The target, cytochrome b-c1 complex subunit 7 from green plants (Viridiplantae): MTSLLKQVALPVFNSLATTYRSVVGAKLAKYGLRFDDLQDPLKDEDVAEALRRLPPDVVVARNCRLRRALDLSCKHEALPKDLLEKQTPELSYLQDVLNEVRAERRERAQLGAPAPYTRIYYD

The starting antibody Fv: VH: QVQLVQSGAEVKKPGASVKVSCKGSGYIFLLNNIHWVRQAPGQRLEWIGEILLLFNYAKYNQKFKGRVTLTVDISASTAYMELSSLRSEDTAVYYCARDAFSYYHYDPVDIWGQGTLVTVSS VL: DVVMTQSPLSLPVTPGEPASISCRSSQSVVDTRGNNRLNWYLQKPGQSPQLLIYGASNRASGVPDRFSGSGSGTDFTLKISRVEAEDVGVYYCMQDRHSPFTFGQGTKVEIK

Co-folded model of the target and the binder:
Amino acid sequence: MTSLLKQVALPVFNSLATTYRSVVGAKLAKYGLRFDDLQDPLKDEDVAEALRRLPPDVVVARNCRLRRALDLSCKHEALPKDLLEKQTPELSYLQDVLNEVRAERRERAQLGAPAPYTRIYYD
Amino acid sequence: QVQLVQSGAEVKKPGASVKVSCKGSGYIFLLNNIHWVRQAPGQRLEWIGEILLLFNYAKYNQKFKGRVTLTVDISASTAYMELSSLRSEDTAVYYCARDAFSYYHYDPVDIWGQGTLVTVSS
Amino acid sequence: DVVMTQSPLSLPVTPGEPASISCRSSQSVVDTRGNNRLNWYLQKPGQSPQLLIYGASNRASGVPDRFSGSGSGTDFTLKISRVEAEDVGVYYCMQDRHSPFTFGQGTKVEIK
């Protein structure tokens, strides 16, 4: 999976009219994907860290969805109708952890800024 | 208005490379696949390959594997086909096309670009 | 590769008369869900191909009902019930079941 998915889907998705979000969700459901599945850990180190924090069974399920989706896409097929109806593309599993990781990165950057006055000697 | 707009005609020498662009508009570019098809004078249409944009994954007609590279710039809504080691037999009109978004069982190719003439001559 | 064979290759017609184009594949083009992965395209003079029929029998959006497709497995037919002047061009069948995707030779339809 590639960062190209993230570059287009996330920015447009976050500023969506309802119609765009419905169309993207329907396409993701066709392949059994969720919006969070499109986040690329190879292109975004915060995503990589967030995935490391998730429970292993959540990560395994994500990987299974991605493998199935690639297979379906290569065959130009969709999920069977009975499975398609059960899909929850809007169900988030990553965003809360990702927000935490990004907040921690921002805080670390602020604390790492050079200052003219540091502790002189606190022993 | 769903459209695919391709780059202009090119004249190349044998052994060179060509890179044809294909810009999509009027639809959600990421959600479709981009196919490349060529038509040499007097010949049938010939499928070169496709790029599965959701996965940045390219499938190639084996006839062209090793000489063709399919890439995409999602932020620019533009797909590219690069064909290297050009021969005179590669003279053709090159089309990009997308599969239909609205078909849930499978997605037939429905919208085609205007075509790009590539002429290979010494 | 799946070989797609069209017949006839040239089809002169009188306006108002029916036309029929046959397409045969060297292998079945039925997918795992039972869909016939056979599509028909029209390339009008000086234009890009345009989709007419997909899945053997389904008309694409905006295609007049005088166009119909039929067939299954390896044998397919495109019919035009009453040919009009705007229908001239080259018709191609195409299969997208097996990689590489392949096209028929084309059938040139022209007014007598």
């Amino acid at each position: 999976m590639t960062s190209l998915l993230k570059q287009v889907a996330l920015p447009v998705f976050n500023s969506l009219a309802t119609t765009y979000r419905s169309v993207v969700g329907a396409k993701l459901a066709k392949y059994g994907l969720r919006f969070d599945d499109l986040q690329d850990p190879l292109k975004d180190e915060d995503v990589a860290e967030a995935l490391r924090r998730l429970p292993p069974d959540v990560v395994v399920a994500r990987n299974c969805r991605l493998r199935r989706a690639l297979d379906l896409s290569c065959k130009h097929e969709a999920l069977p109708k009975d499975l398609l109806e059960k899909q929850t593309p809007e169900l988030s599993y990553l965003q809360d952890v990702l927000n935490e990781v990004r907040a921690e990165r921002r805080e670390r950057a602020q604390l790492g800024a050079p200052a003219p006055y540091t502790r002189i000697y606190y022993d | 208005q769903v459209q695919l707009v391709q780059s202009g005609a090119e004249v190349k020498k044998p052994g060179a490379s060509v890179k044809v662009s294909c810009k999509g508009s009027g639809y959600i570019f990421l959600l479709n696949n981009i196919h490349w098809v060529r038509q040499a004078p007097g010949q049938r249409l010939e499928w070169i390959g496709e790029i599965l944009l959701l996965f940045n994954y390219a499938k190639y007609n084996q006839k062209f594997k090793g000489r063709v590279t399919l890439t995409v710039d999602i932020s620019a809504s533009t797909a590219y086909m690069e064909l290297s080691s050009l021969r005179s037999e590669d003279t053709a009109v090159y089309y990009c096309a997308r599969d239909a978004f609205s078909y849930y069982h499978y997605d037939p190719v429905d919208i085609w670009g205007q075509g790009t003439l590539v002429t290979v001559s010494s | 590769d799946v070989v797609m064979t069209q017949s006839p290759l040239s089809l002169p017609v009188t306006p108002g008369e029916p036309a029929s184009i046959s397409c045969r594949s060297s292998q079945s083009v039925v997918d795992t869900r039972g869909n016939n992965r056979l599509n028909w395209y029209l390339q009008k003079p000086g234009q890009s191909p345009q989709l007419l029929i997909y899945g053997a029998s389904n008309r694409a959006s905006g295609v007049p009902d005088r166009f119909s497709g039929s067939g299954s497995g390896t044998d397919f037919t495109l019919k035009i019930s009453r040919v009009e002047a705007e229908d001239v061009g080259v018709y191609y069948c195409m299969q997208d079941r097996h990689s590489p995707f392949t096209f028929g030779q084309g059938t040139k339809v022209e007014i007598k």

The site comprised two helical stretches of the target, around Tyr20 to Lys30 and Ala69 to Cys74, and the loop from His76 to Pro80. VH covered the helices, VL lay against the loop, and both reached His76. Binder residues are marked VH or VL, and unmarked residues belong to the target. Numbering runs sequentially along each chain and follows no antibody scheme. All structures and shifts in binding were computed by a model, and none was measured.

Per the model, tyrosine in place of VH Leu54 probably impaired recognition of the target. This CDR-H2 leucine had only grazed Leu33 and Leu38. The variant could not be placed reliably on the target, so the fate of the larger ring was unknown. The starting design remained the template, meaning the best design so far and the basis of the next variant.

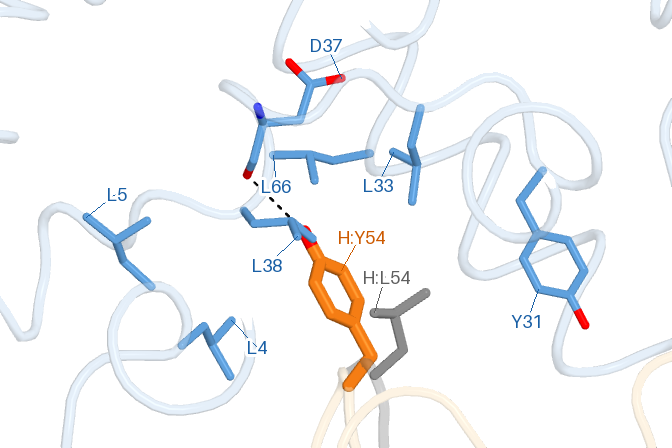
Tyrosine in place of VH Leu54 near Tyr31, Leu33 and Leu38, with the old side chain gray, the new one orange and target residues blue. Only one of the repeated predictions is pictured each time, with dashes for its possible hydrogen bonds; the text follows the consensus of the predictions, so the two can differ.

Threonine in place of VH Leu52 was predicted to give a worse binder. The leucine, also in CDR-H2, had rested against Ser73 and Cys74, and no dependable arrangement emerged without it. A shorter, more polar side chain may have covered this end of the helix poorly. The change was dropped.

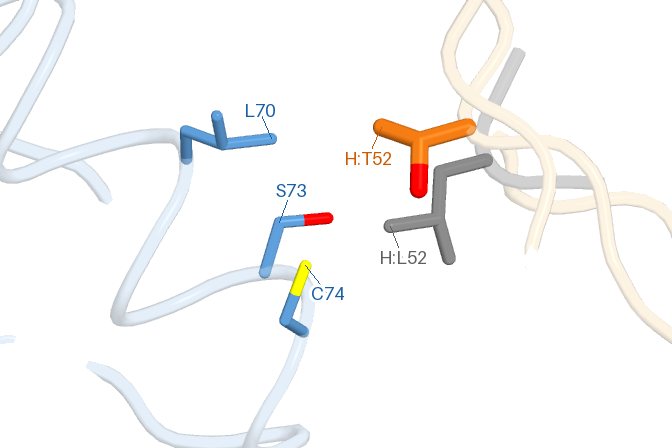
Threonine in place of VH Leu52, with Leu70, Ser73 and Cys74.

For the variant with arginine in place of VH Ile28 and isoleucine in place of VH Phe55, the modelled interface bound worse. The original CDR-H1 isoleucine had packed against Tyr20, and the CDR-H2 phenylalanine against Ala69 and Leu70. The new complex was too uncertain to read. Both changes altered hydrophobic contact positions, so either could have been responsible, and neither was kept.

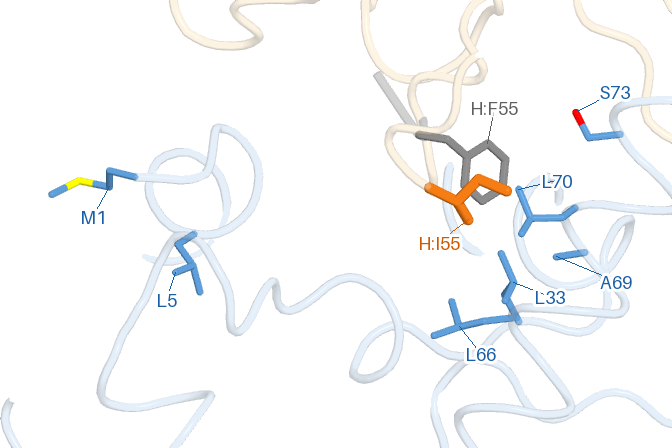
Isoleucine in place of VH Phe55, with Leu33, Ala69, Leu70 and Ser73.

Glycine in place of VH Leu54 appeared detrimental to predicted binding. It removed the side chain beside Leu33 and Leu38, and again no trustworthy placement was found. Since tyrosine had also fared worse, a medium-sized aliphatic residue seemed to suit this position, although glycine may also have loosened the loop. The leucine stayed.

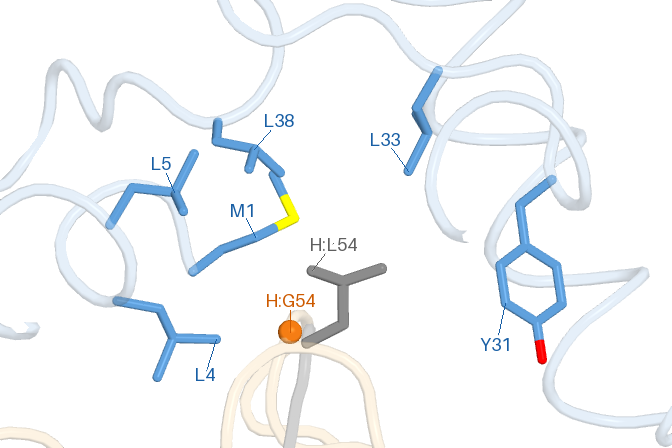
Glycine in place of VH Leu54, with Tyr31, Leu33 and Leu38.

According to the model, glutamate in place of VH Asp99 greatly enhanced recognition of the target. The CDR-H3 aspartate had scarcely reached His76, whereas glutamate formed a hydrogen bond to it, presumably because the extra methylene carried the same charge into range. Elsewhere, VH Leu54 gained packing against Lys27 and VH Phe55 against Leu33, while VH Glu50 lost its packing against His76. This variant became the template.

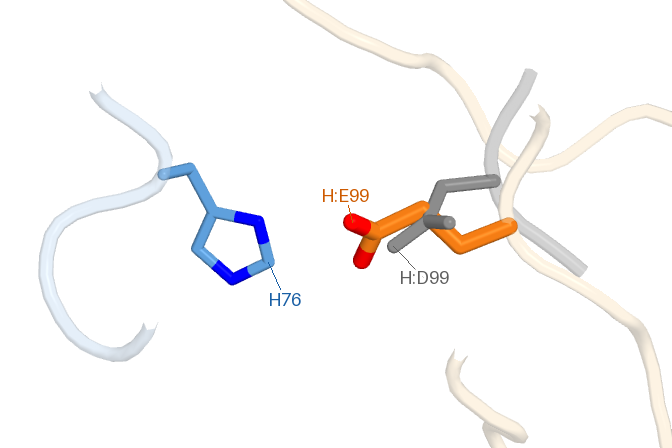
Glutamate in place of VH Asp99, with His76.

Aspartate in place of VH Asn33, together with proline in place of VH Tyr103, was predicted to give a better binder. The asparagine had brushed Ser73, and the aspartate brushed Lys27 as well. In CDR-H3, the tyrosine had made no lasting contact, while proline lightly touched Lys30 and Leu84. VH Leu54 lost its packing against Leu38. These contacts did not explain the gain, though an acid near Lys27 or a stiffer loop might have helped. Both changes entered the template.

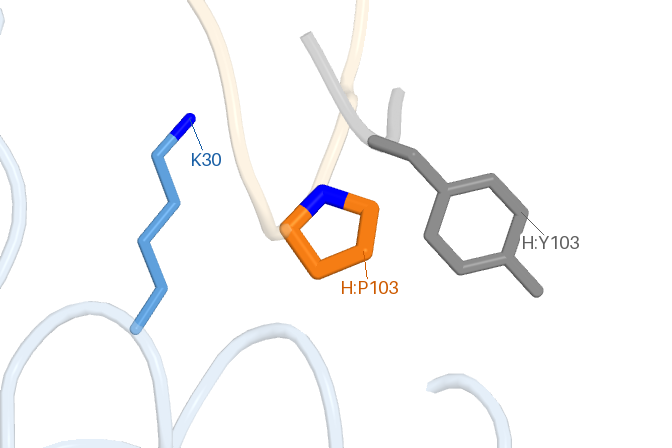
Proline in place of VH Tyr103, with Lys30.

For the variant with phenylalanine in place of VH Lys59 and tryptophan in place of VH Phe101, the computed interface bound worse. In CDR-H2, phenylalanine preserved the packing against Cys74 but could not supply the lysine's hydrogen bond to that residue's backbone. In CDR-H3, tryptophan lay against Ala26 and Lys27 but gave up Lys30. The hydrogen bond from VH Glu99 to His76 also disappeared. Any of these losses could have mattered, and the pair was dropped.

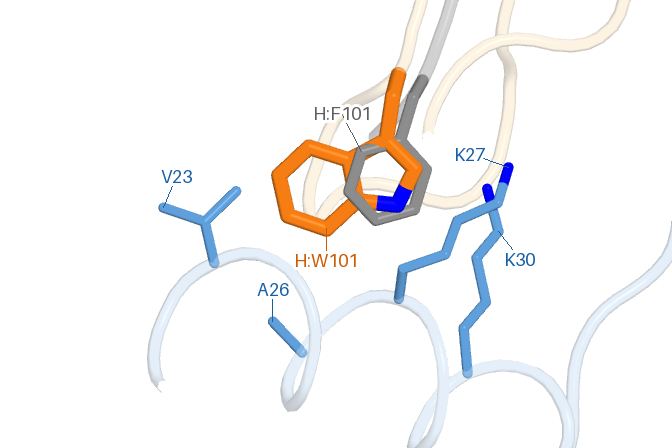
Tryptophan in place of VH Phe101, with Val23, Ala26, Lys27 and Lys30.

Leucine in place of VH Ser102, with asparagine in place of VL Arg33, appeared detrimental to modelled binding. The CDR-H3 position bonded to Lys30 through its backbone, and leucine retained that bond. In CDR-L1, the arginine's hydrogen bond to the Ala78 backbone gave way to a faint touch. That was the visible loss, but a cost from the bulkier leucine could not be excluded. The template stood.

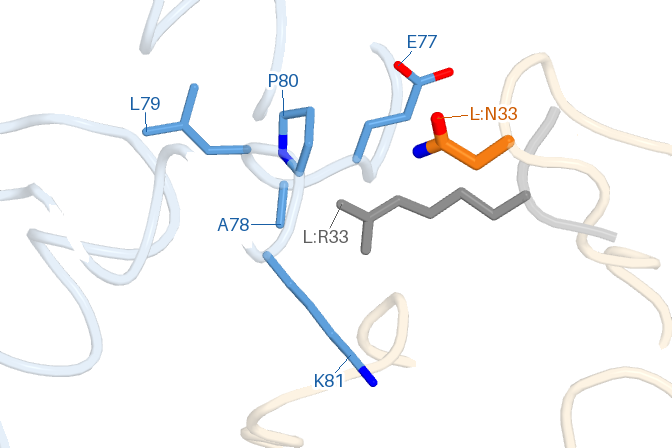
Asparagine in place of VL Arg33, with Glu77, Ala78, Leu79 and Pro80.

Per the model, valine in place of VH Leu31 and asparagine in place of VH Tyr104 probably enhanced recognition. In CDR-H1, valine kept the leucine's packing against Val23, Val24 and Lys27 and its backbone hydrogen bond to Lys27. Neighbouring VH Leu30 now met Val24, suggesting that the loop sat more snugly on the helix. In CDR-H3, asparagine only skimmed Leu84, where tyrosine had packed. The credit could not be divided, and both changes were carried forward.

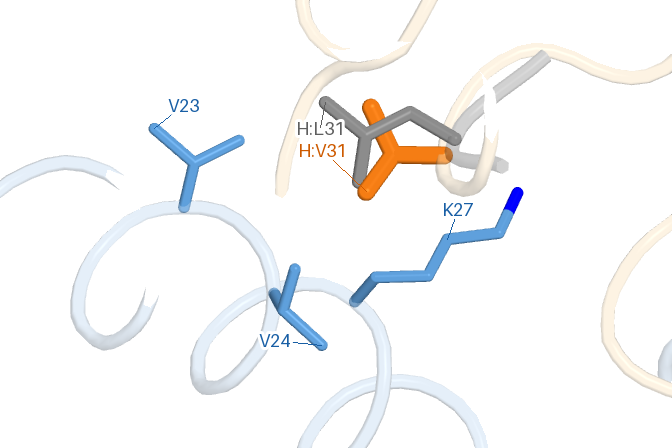
Valine in place of VH Leu31, with Val23, Val24 and Lys27.

Tyrosine in place of VH Val31 was predicted to give a far worse binder. It kept the packing and backbone hydrogen bond at Lys27 but lost Val23 and Val24, and VL Arg33 lost its bond to Ala78. The ring was probably too large for a hydrophobic patch that had accommodated both leucine and valine. The template kept valine.

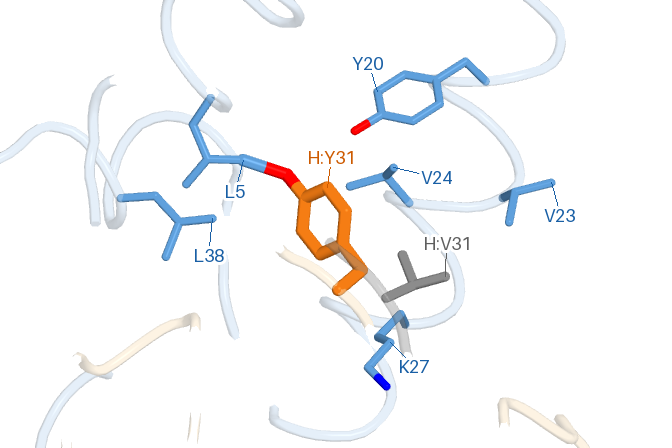
Tyrosine in place of VH Val31, with Tyr20, Val23, Val24 and Lys27.

For the variant with serine in place of VL Thr32 and glutamine in place of VL Arg33, the predicted interface bound about as well as before. Serine, which shares threonine's hydroxyl, maintained the hydrogen bond to Glu77. Glutamine lost the bond to the Ala78 backbone and merely grazed Ala78 and Leu79, which suggested that this bond was dispensable. Neither change was adopted.

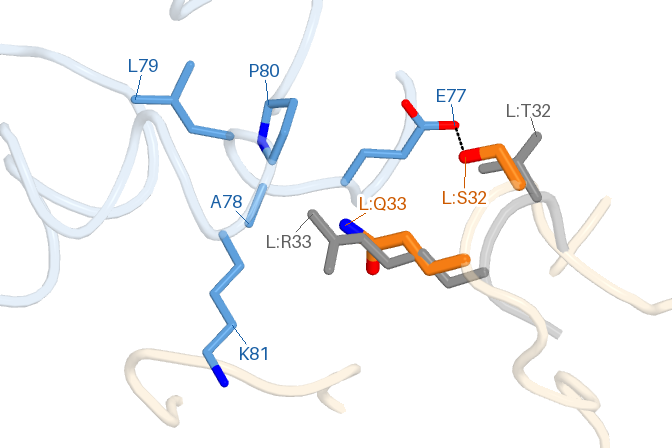
Serine in place of VL Thr32 and glutamine in place of VL Arg33, with Glu77, Ala78 and Leu79.

Threonine in place of VH Glu50 appeared detrimental to computed binding. The CDR-H2 glutamate had hydrogen-bonded to His76, while threonine, probably too short, made no steady contact. VH Leu54 also lost its packing against Tyr31. VL Arg37 gained a hydrogen bond to His76, VL Asp96 packed against that histidine and VL Thr32 against Glu77, but these evidently did not compensate. The glutamate stayed.

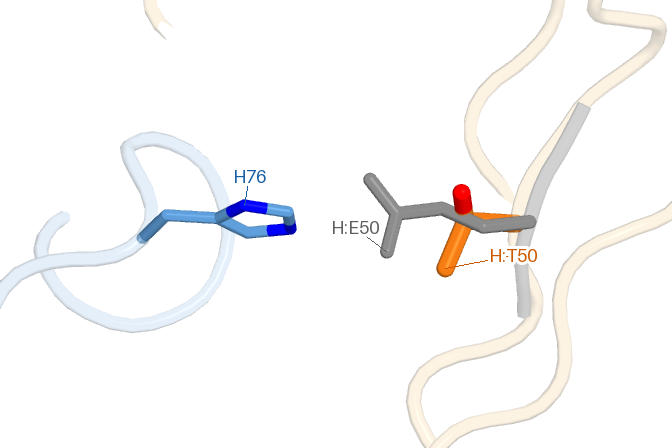
Threonine in place of VH Glu50, with His76.

In the model, isoleucine in place of VH Glu50 and proline in place of VL Arg33 probably impaired recognition. Isoleucine brushed His76 with no means of replacing the hydrogen bond, and proline lost the contact with Ala78. VH Asp33 gained a salt bridge to Lys27, while VH Leu54 again came away from Tyr31. The result fitted a need for glutamate at VH position 50, although proline may have contributed. Both changes were dropped.

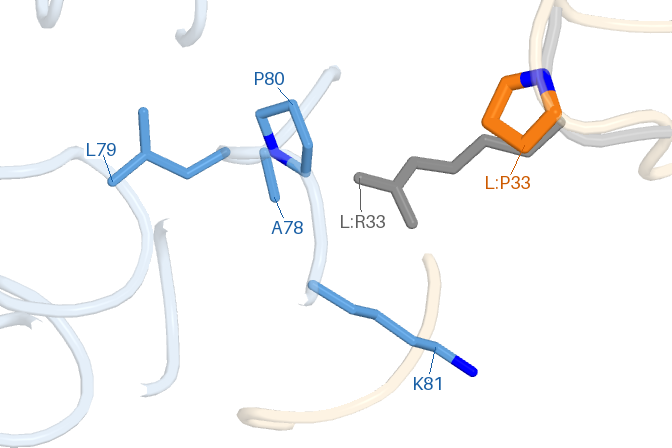
Proline in place of VL Arg33, with Ala78, Leu79 and Pro80.

Aspartate in place of VL Ser99 was predicted to be a roughly neutral change. Neither residue made lasting contact from this CDR-L3 position, so the added charge probably lay too far from the target to matter. VH Leu54 regained packing against Leu38 without evident benefit. The template was unchanged.

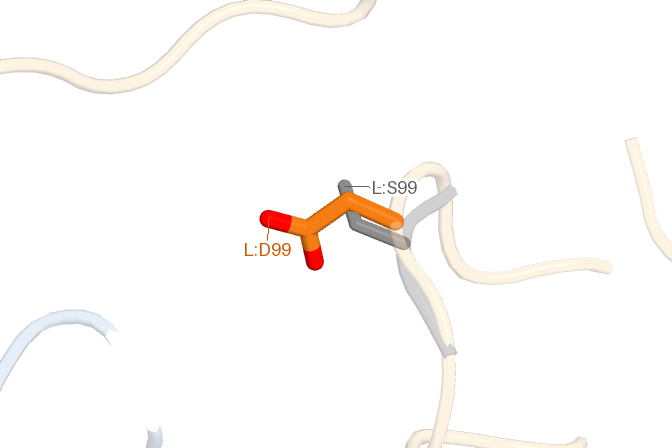
Aspartate in place of VL Ser99, with no target residue near enough to be drawn.

For the variant with asparagine in place of VL Thr32, the modelled interface bound much the same. Asparagine hydrogen-bonded to Glu77 as threonine had, so an amide seemed to serve as well as a hydroxyl. Threonine was retained.

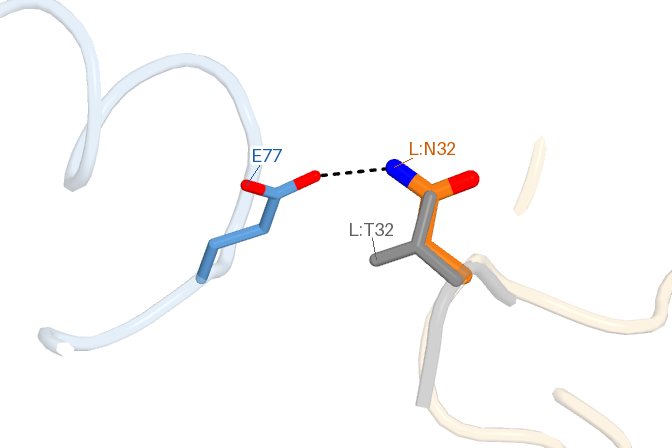
Asparagine in place of VL Thr32, with Glu77.

Arginine in place of VH Pro103, with serine in place of VL Arg33, appeared inconsequential for predicted binding. The new CDR-H3 arginine packed against Ala26, where proline had lightly touched Lys30 and Leu84. Serine gave up the bond to Ala78, and VH Phe101 lost its packing against Lys30. The gain and losses may have cancelled, or each may have been small. The pair was not kept.

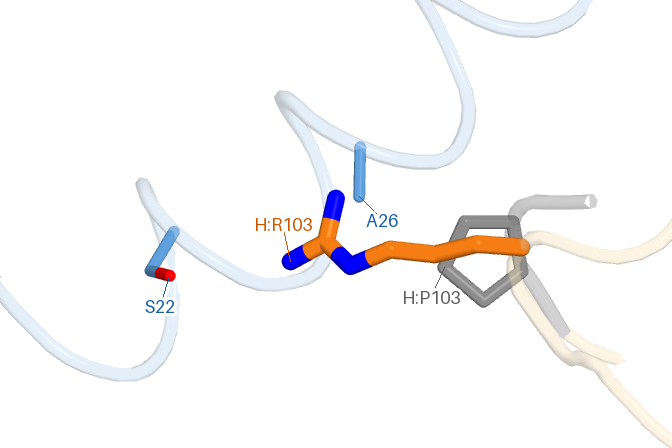
Arginine in place of VH Pro103, with Ser22 and Ala26.

Per the model, arginine in place of VL Thr32 probably left recognition intact. It replaced the hydrogen bond to Glu77 with a salt bridge but brought a positive charge close to Lys75, which may have offset the attraction. VH Phe101 also lost its packing against Lys30. The template stayed as it was.

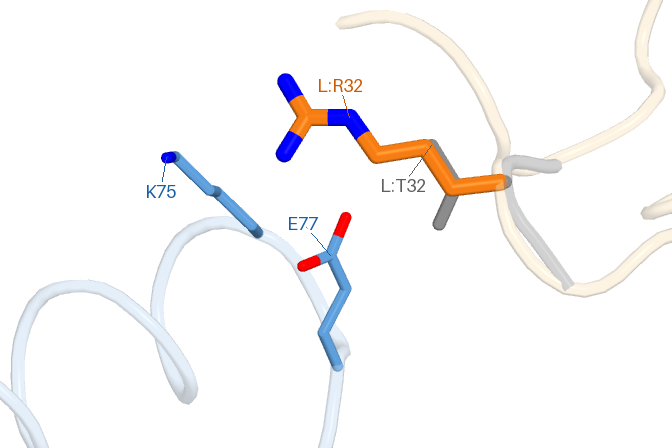
Arginine in place of VL Thr32, with Lys75 and Glu77.

The best design overall carried VH Val31, VH Asp33, VH Glu99, VH Pro103 and VH Asn104, with VL unchanged, and was predicted to bind far better than the starting Fv.

Its sequence: VH: QVQLVQSGAEVKKPGASVKVSCKGSGYIFLVNDIHWVRQAPGQRLEWIGEILLLFNYAKYNQKFKGRVTLTVDISASTAYMELSSLRSEDTAVYYCAREAFSPNHYDPVDIWGQGTLVTVSS VL: DVVMTQSPLSLPVTPGEPASISCRSSQSVVDTRGNNRLNWYLQKPGQSPQLLIYGASNRASGVPDRFSGSGSGTDFTLKISRVEAEDVGVYYCMQDRHSPFTFGQGTKVEIK

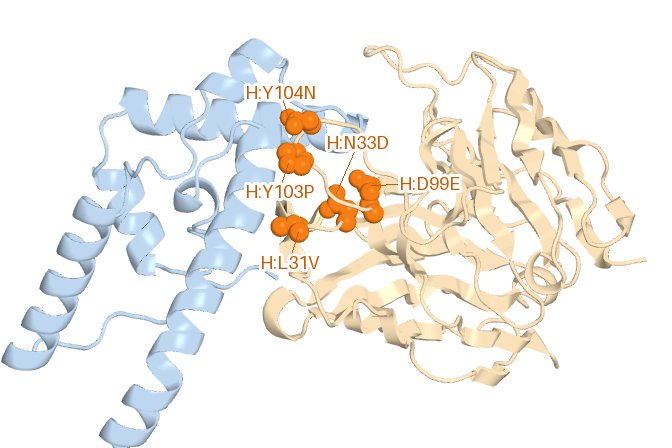
The whole final complex, with the target pale blue, the binder pale orange and the side chains that differ from the start as orange spheres.

The predictions favored a binder that engaged His76 with acids long enough to hydrogen-bond to it, namely VH Glu50 and VH Glu99, with VL Arg37 and VL Phe101 alongside. On the helix bearing Val23, Val24 and Lys27, they favored aliphatic side chains of modest size, such as VH Val31 and VH Leu54, while VH Phe101 packed nearby and VH Asp107 paired with Lys30. The stretch from Ala69 to Cys74 was best served by hydrophobic cover from VH Leu52, VH Phe55 and VH Tyr57, plus a hydrogen bond donor at VH Lys59. VL position 32 accepted various donors, and VL position 99 accepted an acid. VL Arg33 seemed replaceable by glutamine or serine, though it was only ever changed in pairs. The predictions argued against shortening either glutamate at His76, trimming VH Leu52 or VH Leu54, and putting a ring as large as tyrosine at VH position 31 or 54.